# Redesigning an antibody against an Enterococcus helix-turn-helix protein

An isoleucine near the target's N-terminus sat where the antibody's two variable domains met, with aromatic rings from VH against it and a hydrogen bond joining its backbone to VL. It belonged to a helix-turn-helix type 11 domain-containing protein from Enterococcus italicus.

The target sequence: MQELTIIEQSVLELIPRGGAVKRSASEIASLVGLERRDIQAVVNRLVKKGVPIVAKRDGRYIERGYYIATTEEERTKGLISLKRQQKDTEERIKLVEHADLKNWENNLKRAVSE

The starting antibody Fv: VH: DVQLQESGPSLVKPSQTLSLTCSVTGDSVTNVVWSWIRKFPGNRLEYMGYVYLSGSVAYNPSLKSRISITRDTSKNQYYLDLNSVTTEDTATYYCANVFKGYWGQGTLVTVSA VL: DIVLTQSPATLSVTPGNSVSLSCRASQSTDGYIHWYQQKSHESPRLLIKAATKLGSGIPSRFSGSGSGTDFTLSINSVETEDFGMYFCQQIYGNTVTFGGGTKLEIK

Folding the sequences together gives this model.
């Protein structure tokens, strides 16, 4: 059985169930009396304890924030941003791995010369 | 300007129930964790329990069989009931929000025959 | 439970001198330590929030430092109004716990 700290319990109770309403890290931090970065760390710990917290990080401000997925659709939808970030990270690693350490600077061309 | 104020009797007889009220102004009892804490003679502080935003409670295990914390959101108050008191329950009782560091003025409750 | 051990139990100081008070935790608190001052017949007064943040209206001669398990409250140029009890409190664990306190008194 996973035990919750008093901070984890307090934050968990502020995260809406289902994607209709979302709460930002800043809103949760204000309500609990902690910093925004503290809330991000707590959310990460709650996910490690099995809470299916997802976030909408794009779109209009009113649509952003954390929520707890209650359906497979909500879970899949909430993971889109993280999966995109994973792919972008993998691509960056490959680019740096294959970069020409000796000639990269010489291979660059100025966009405009006169 | 959040203020907390404890109220209730200052003298309780052994075996009776100690009942206290915390009145909160400038914040809502439903917005944050609210707690009861007591200070014994000799300056030892002990948390007694707290009520979460949802109304769920958590109690100090040493008190679990005797303690009840409740709230009335319409009055913006929360309450402590401690059953079957003994002279060892003599202490100054505080209501507090421990995350934000707000404390009431405290009320001394003496348990004696 | 996270045990907080404060030292020394009593600290005698001449006004004008500086002091440091220690609070050690039995396990990491992730910096979620508050420091309080409590004078006789008064409620605790928040001095330092989250190890290092000065509380509202608290004189700048007070400061907090530390991380992990070791935390320090510092008072530069102690004034006569500063004597009293000082407590640390952690809010990280599954329970709230307090240190045993340090009494600051006039030498």
């Amino acid at each position: 059985m996973q035990e919750l700290t008093i901070i984890e319990q307090s934050v968990l109770e502020l995260i809406p169930r289902g994607g209709a309403v979302k709460r930002s890290a800043s809103e949760i931090a204000s309500l609990v009396g902690l910093e925004r970065r503290d809330i991000q760390a707590v959310v990460n710990r709650l996910v490690k304890k099995g809470v299916p917290i997802v976030a909408k990080r794009d779109g209009r401000y009113i649509e952003r924030g954390y929520y707890i997925a209650t359906t497979e659709e909500e879970r899949t939808k909430g993971l889109i941003s993280l999966k995109r970030q994973q792919k972008d990270t993998e691509e960056r690693i490959k680019l740096v791995e294959h970069a020409d350490l000796k000639n990269w600077e010489n291979n660059l061309k100025r966009a405009v010369s006169e | 300007d959040v203020q907390l104020q404890e109220s209730g009797p200052s003298l309780v007889k052994p075996s009776q129930t100690l009942s206290l009220t915390c009145s909160v102004t400038g914040d809502s009892v439903t917005n944050v964790v609210w707690s009861w804490i007591r200070k014994f003679p000799g300056n030892r502080l002990e948390y007694m329990g707290y009520v979460y935003l949802s109304g769920s409670v958590a109690y100090n295990p040493s008190l679990k069989s005797r303690i009840s914390i409740t709230r009335d959101t319409s009055k913006n108050q929360y309450y402590l009931d401690l059953n079957s008191v003994t002279t060892e329950d003599t202490a100054t009782y505080y209501c507090a929000n421990v995350f934000k560091g707000y404390w009431g003025q405290g009320t001394l409750v003496t348990v004696s025959a | 439970d996270i045990v907080l051990t404060q030292s020394p139990a009593t600290l005698s100081v001449t006004p004008g001198n500086s002091v440091s008070l220690s609070c050690r935790a039995s396990q990491s608190t992730d910096g979620y330590i508050h420091w309080y001052q409590q004078k006789s017949h008064e409620s605790p007064r928040l001095l330092i929030k989250a190890a290092t943040k000065l509380g509202s209206g608290i004189p700048s001669r007070f400061s907090g430092s530390g991380s992990g398990t070791d935390f320090t409250l510092s008072i530069n140029s102690v004034e006569t109004e500063d004597f009293g009890m000082y407590f640390c409190q952690q809010i990280y664990g599954n329970t709230v716990t307090f240190g045993g306190g340090t009494k600051l008194e006039i030498k």

Residues are numbered sequentially along each chain, not by an antibody scheme. That isoleucine was target I6. Around it, CDR-H2 lay against target Q9, S10 and E13, while CDR-H3 reached target L31, V32 and G33.

A script chose the changes, making each mutant from the best design so far, the current lead. Every structure and every shift in binding here was computed, and none was measured.

1. With VH Y52->F, L53->P and S54->G, predicted affinity increased. F52 kept the tyrosine's packing on target Q9, S10 and E13 and also reached I6. P53, lacking an amide hydrogen, traded a backbone hydrogen bond to target E13 for packing on S10, E13 and L14. G54 kept its backbone bond to target E13, and VH S56 supplied a bond in place of the lost serine hydroxyl. No single change could be credited, and all three went into the current lead.

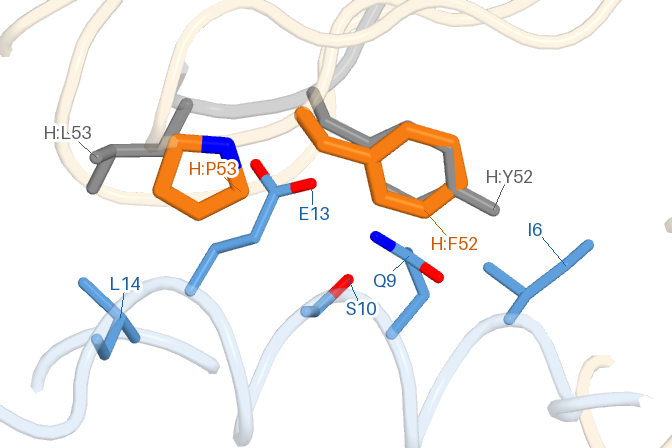
VH Y52->F and L53->P beside target I6, Q9, S10, E13 and L14, with old side chains gray, new ones orange and target residues blue. These views use one predicted model apiece and draw its polar contacts as dashes; only those that persist from model to model count as bonds in the text.

2. VH Y50->D and F99->L, together with VL T95->I, strengthened predicted binding. Y50 had rested against target I6, which D50 only grazed. F99 had spanned target I6, I7, S10 and V32, whereas L99 kept only V32. VL I95 made no lasting contact. The thinner packing did not explain the gain, but this mutant became the current lead.

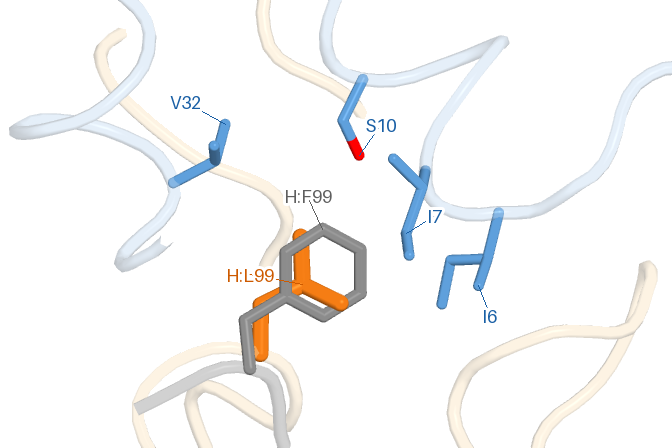
VH F99->L beside target I6, I7, S10 and V32.

3. VH L99->A made predicted binding much weaker. Leucine had packed against target V32, which alanine scarcely reached, and VL Y32 lost its hydrogen bond to target D38. New contacts from VL D30 to target R45 and VL V96 to target I6 did not compensate. This hydrophobic spot seemed to need more than a methyl group, and L99 stayed.

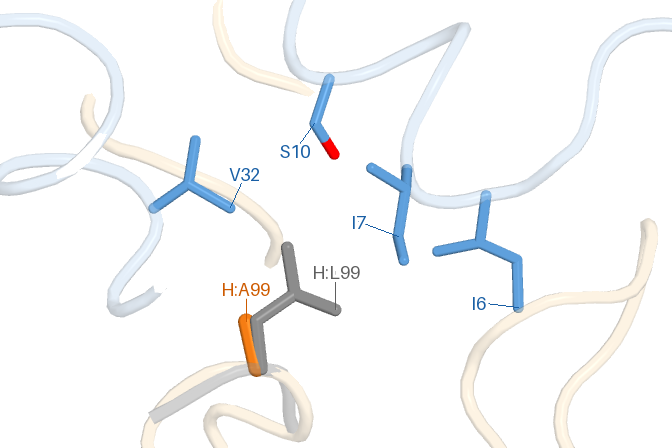
VH L99->A with target I6, I7, S10 and V32.

4. The reversal VH D50->Y decreased predicted affinity. Tyrosine regained the packing on target I6 that aspartate lacked, so the contacts offered no explanation. As a lone change, however, it showed that aspartate was preferred here, suggesting that D50 had contributed to mutant 2. The current lead kept it.

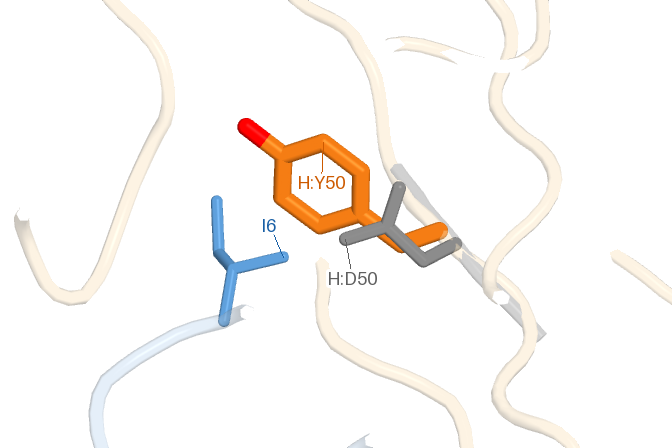
VH D50->Y next to target I6.

5. After VL I91->V, predicted binding was about the same. Valine, one carbon smaller, gave up packing on target I7 and only brushed I6 and I7, while VL V96 settled against target I6. One contact may have offset the other. The change was not carried forward.

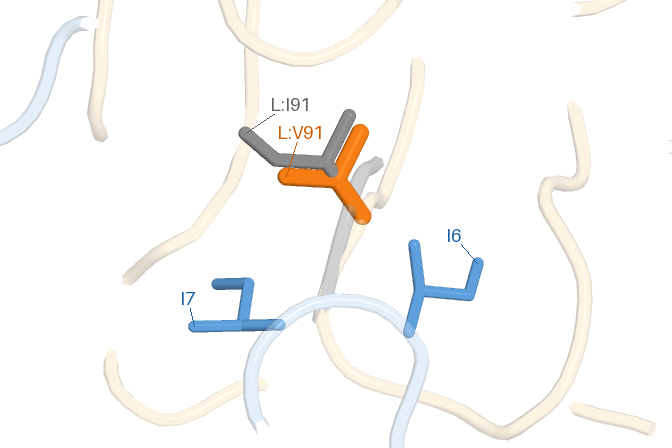
VL I91->V near target I6 and I7.

6. For VH D50->G and K100->R with VL N94->G, the predicted effect was negative. Arginine still lay against target V32 and G33 but lacked lysine's hydrogen bonds to the backbone of S30 and L31, perhaps because its broad, flat tip fitted those carbonyls poorly. VL G94 lost the bond to target E3, and VH G50 had no stable contact. Any of these could have mattered, and none was kept.

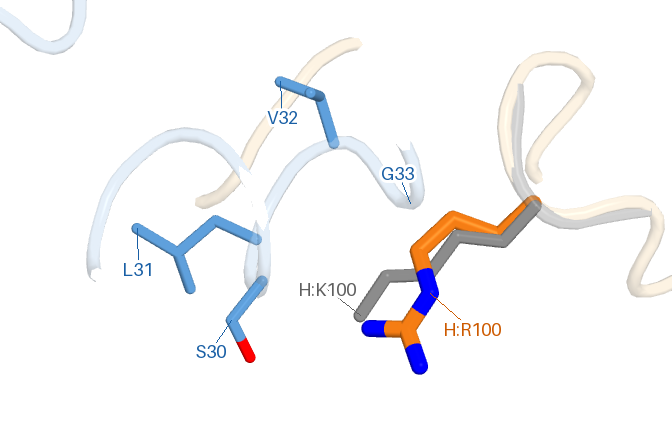
VH K100->R alongside target S30, L31, V32 and G33.

7. Combining VH V33->L and S56->A with VL G93->E weakened predicted binding. L33 still packed on target I6, and E93 preserved the backbone bond to it. Alanine, though, could not replace serine's hydrogen bond to target E13, and VH K100 lost its bond to target L31. These losses may have outweighed a new backbone bond from VH G55 to target E13. The current lead stood.

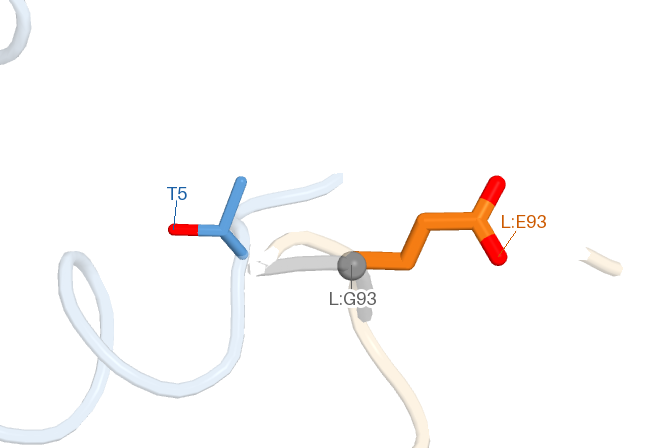
VL G93->E beside target T5.

8. With VH N31->V, P53->N and L99->F, predicted affinity decreased. V31 maintained the packing on target L31. N53 kept proline's contacts with target E13 and L14 and added a hydrogen bond to the E13 backbone. F99 spread from target V32 to I6, I7 and S10. Nothing in these richer contacts accounted for the decline, and the mutant was set aside.

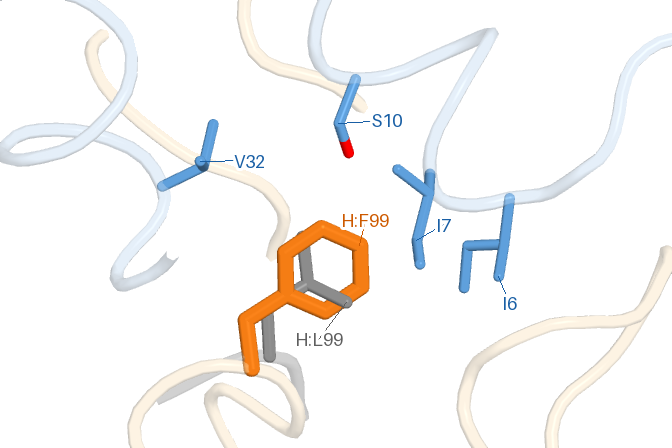
VH L99->F among target I6, I7, S10 and V32.

9. VH N31->A, P53->T and G55->A had a negative predicted effect. A31 no longer packed on target L31, T53 only skimmed target E13 and L14, and A55 remained as peripheral as glycine. VL G93 also lost its backbone bond to target I6. Looser contact with the target's leucines was a plausible cost, and the changes were dropped.

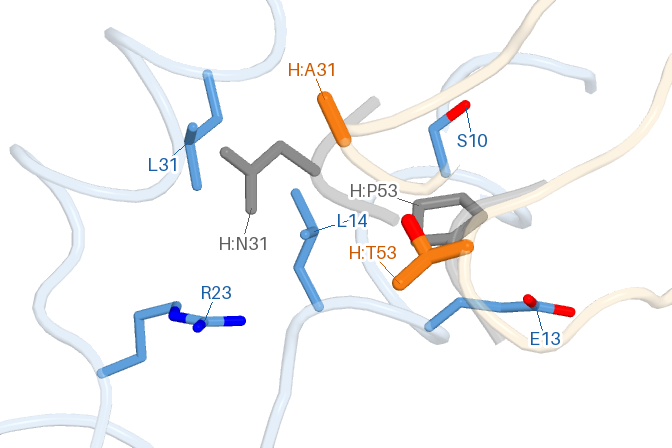
VH P53->T and N31->A with target S10, E13, L14, R23 and L31.

10. When VH F52->L and P53->D were joined by VL Y32->N, predicted affinity fell steeply. The rings of F52 and P53 had covered the target helix between I6 and L14, while VL Y32 had packed on target I7, L34 and D38 and hydrogen-bonded to D38. The mutant could not be placed reliably on the target, so its contacts were unknown. It was discarded.

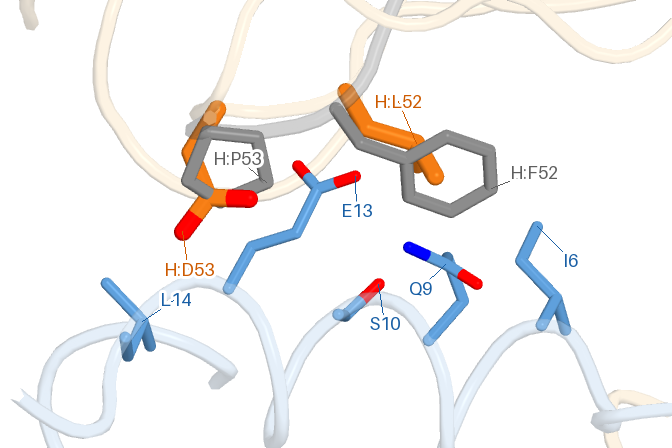
VH F52->L and P53->D with target I6, Q9, S10, E13 and L14.

11. VH G54->L left predicted affinity essentially unchanged. Leucine retained the backbone hydrogen bond to target E13 and added packing against that residue. There was apparently room for a larger side chain but little to gain from it, and the current lead kept glycine.

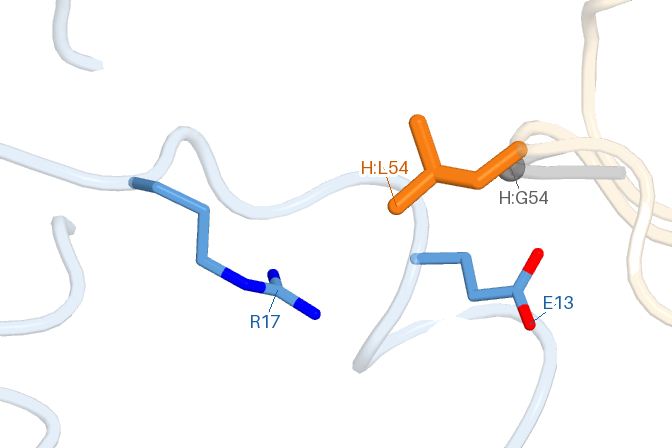
VH G54->L near target E13 and R17.

12. For VH V33->T, D50->E and F52->L, the predicted effect was strongly negative. T33 exchanged packing on target I6 for a hydrogen bond to S10, and L52 held target Q9 and E13 but let go of I6 and S10. The longer E50 now pressed on target I6. Giving that isoleucine a charged neighbor in place of hydrophobic ones may have been costly. None of the changes was retained.

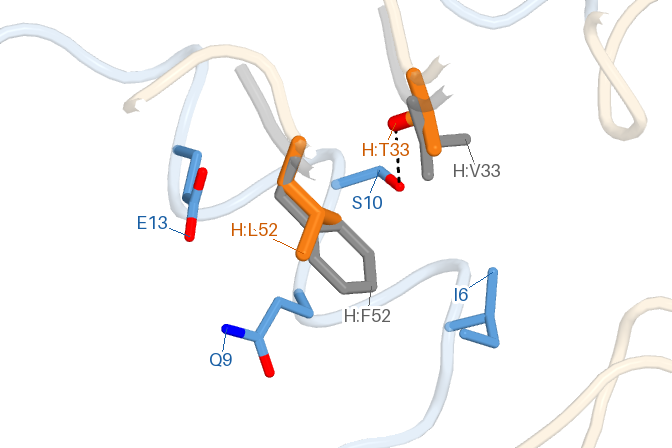
VH F52->L and V33->T beside target I6, Q9, S10 and E13.

13. With VH V29->I, D50->Y and G54->S, predicted binding was far weaker. I29, like valine, made no regular contact, and Y50 returned to target I6, a change already unfavorable alone. S54 added a hydrogen bond to target E13, but VH S56 lost its own, hinting that the serines competed. VH P53 also slipped off target L14, and VL K49 lost its bond to target G33. The current lead was unchanged.

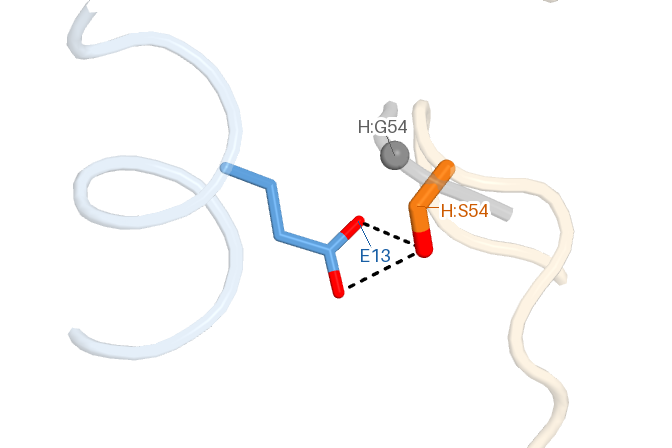
VH G54->S next to target E13.

14. VH F52->S and K100->I, plus VL K53->N, sharply decreased predicted affinity. No dependable model of the complex emerged, so only the old contacts offered clues. Serine lacked the ring that had covered the target helix, isoleucine's side chain could not hydrogen-bond to target S30 and L31, and neutral asparagine could not form the salt bridge with target E35. The mutant was rejected.

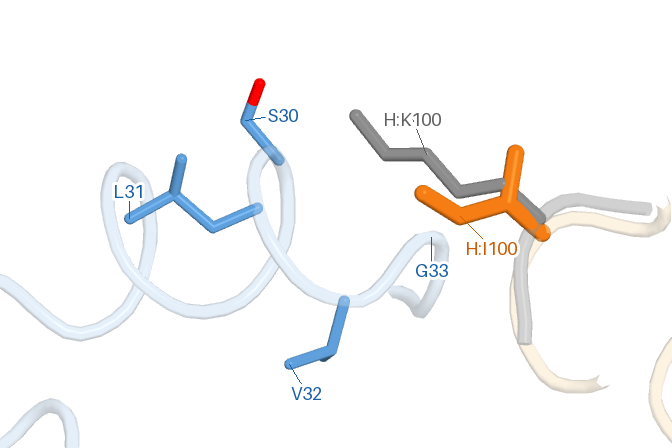
VH K100->I with target S30, L31, V32 and G33.

15. VH V32->T had a positive predicted effect. Valine had packed on target L31, whereas threonine lay only lightly against target L31 and V32. Swapping a methyl for a hydroxyl may have suited a partly exposed position, though the contacts did not reveal the reason. This mutant became the current lead.

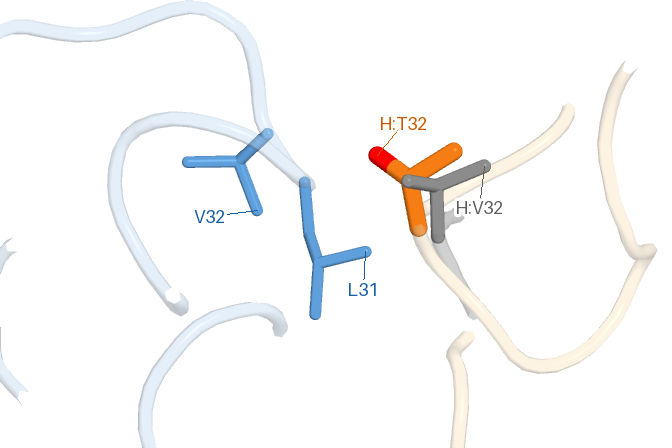
VH V32->T beside target L31 and V32.

16. After VH N31->T, F52->M and G54->S, predicted binding was much weaker. T31 had only a glancing contact with target L31, where asparagine had packed. M52 reached the same target residues as phenylalanine, though a flexible chain may have been a poor substitute for a rigid ring. As in mutant 13, S54 gained a bond to target E13 while VH S56 lost one, and VH P53 came away from the target, here from S10 and L14. These changes were not adopted.

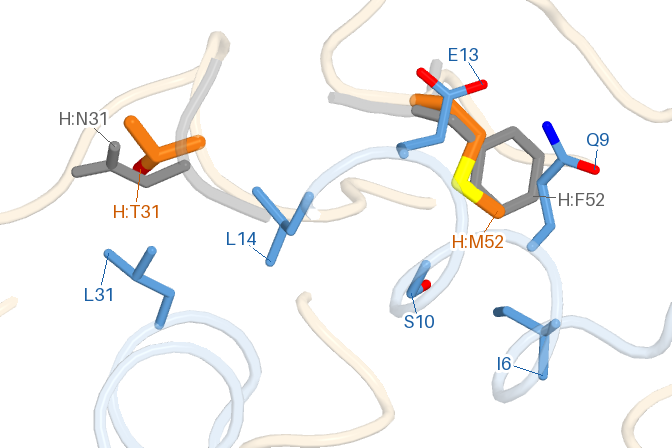
VH F52->M and N31->T with target I6, Q9, S10, E13, L14 and L31.

The best design overall was mutant 15, with a confidently modelled interface and far stronger predicted binding than the start. It carried VH V32->T, Y50->D, Y52->F, L53->P, S54->G and F99->L, along with VL T95->I.

Its sequence: VH: DVQLQESGPSLVKPSQTLSLTCSVTGDSVTNTVWSWIRKFPGNRLEYMGDVFPGGSVAYNPSLKSRISITRDTSKNQYYLDLNSVTTEDTATYYCANVLKGYWGQGTLVTVSA VL: DIVLTQSPATLSVTPGNSVSLSCRASQSTDGYIHWYQQKSHESPRLLIKAATKLGSGIPSRFSGSGSGTDFTLSINSVETEDFGMYFCQQIYGNIVTFGGGTKLEIK

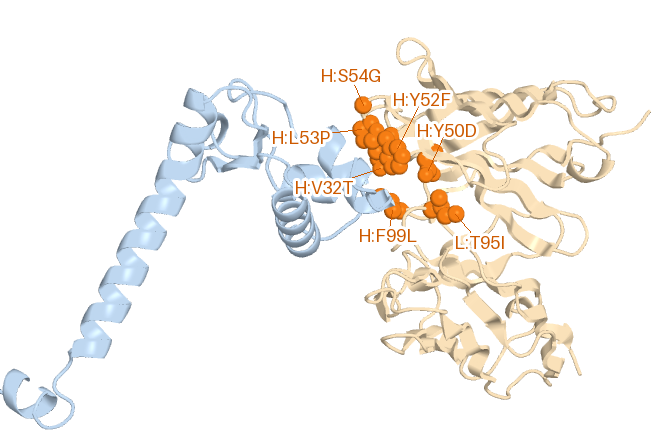
The whole final complex, with the target pale blue, the antibody pale orange and side chains that differ from the start as orange spheres.

Against this target, the predictions favored a hydrophobic cover for the helix running from I6 to L14: valine at VH 33, phenylalanine at VH 52 and proline at VH 53. Every mutant that replaced VH F52 had much weaker predicted binding, although each carried other changes too. Target E13 was held by the backbone of VH 54, where glycine and leucine both served, and by VH S56. Single changes favored leucine over alanine at VH 99, facing target V32, and two lightly contacting polar residues, VH D50 and T32.

The favored design also kept a polar rim: VH K100 to the backbone of target S30 and L31, VL K49 to target G33, VL K53 to target E35, VL Y32 to target D38, VL N94 to target E3, and the VL G93 backbone to target I6. The predictions argued against alanine at VH 99 and tyrosine at VH 50 and, less directly, against serine at VH 54 or replacing VH K100. They gave no reason to add bulk merely to touch more of the target.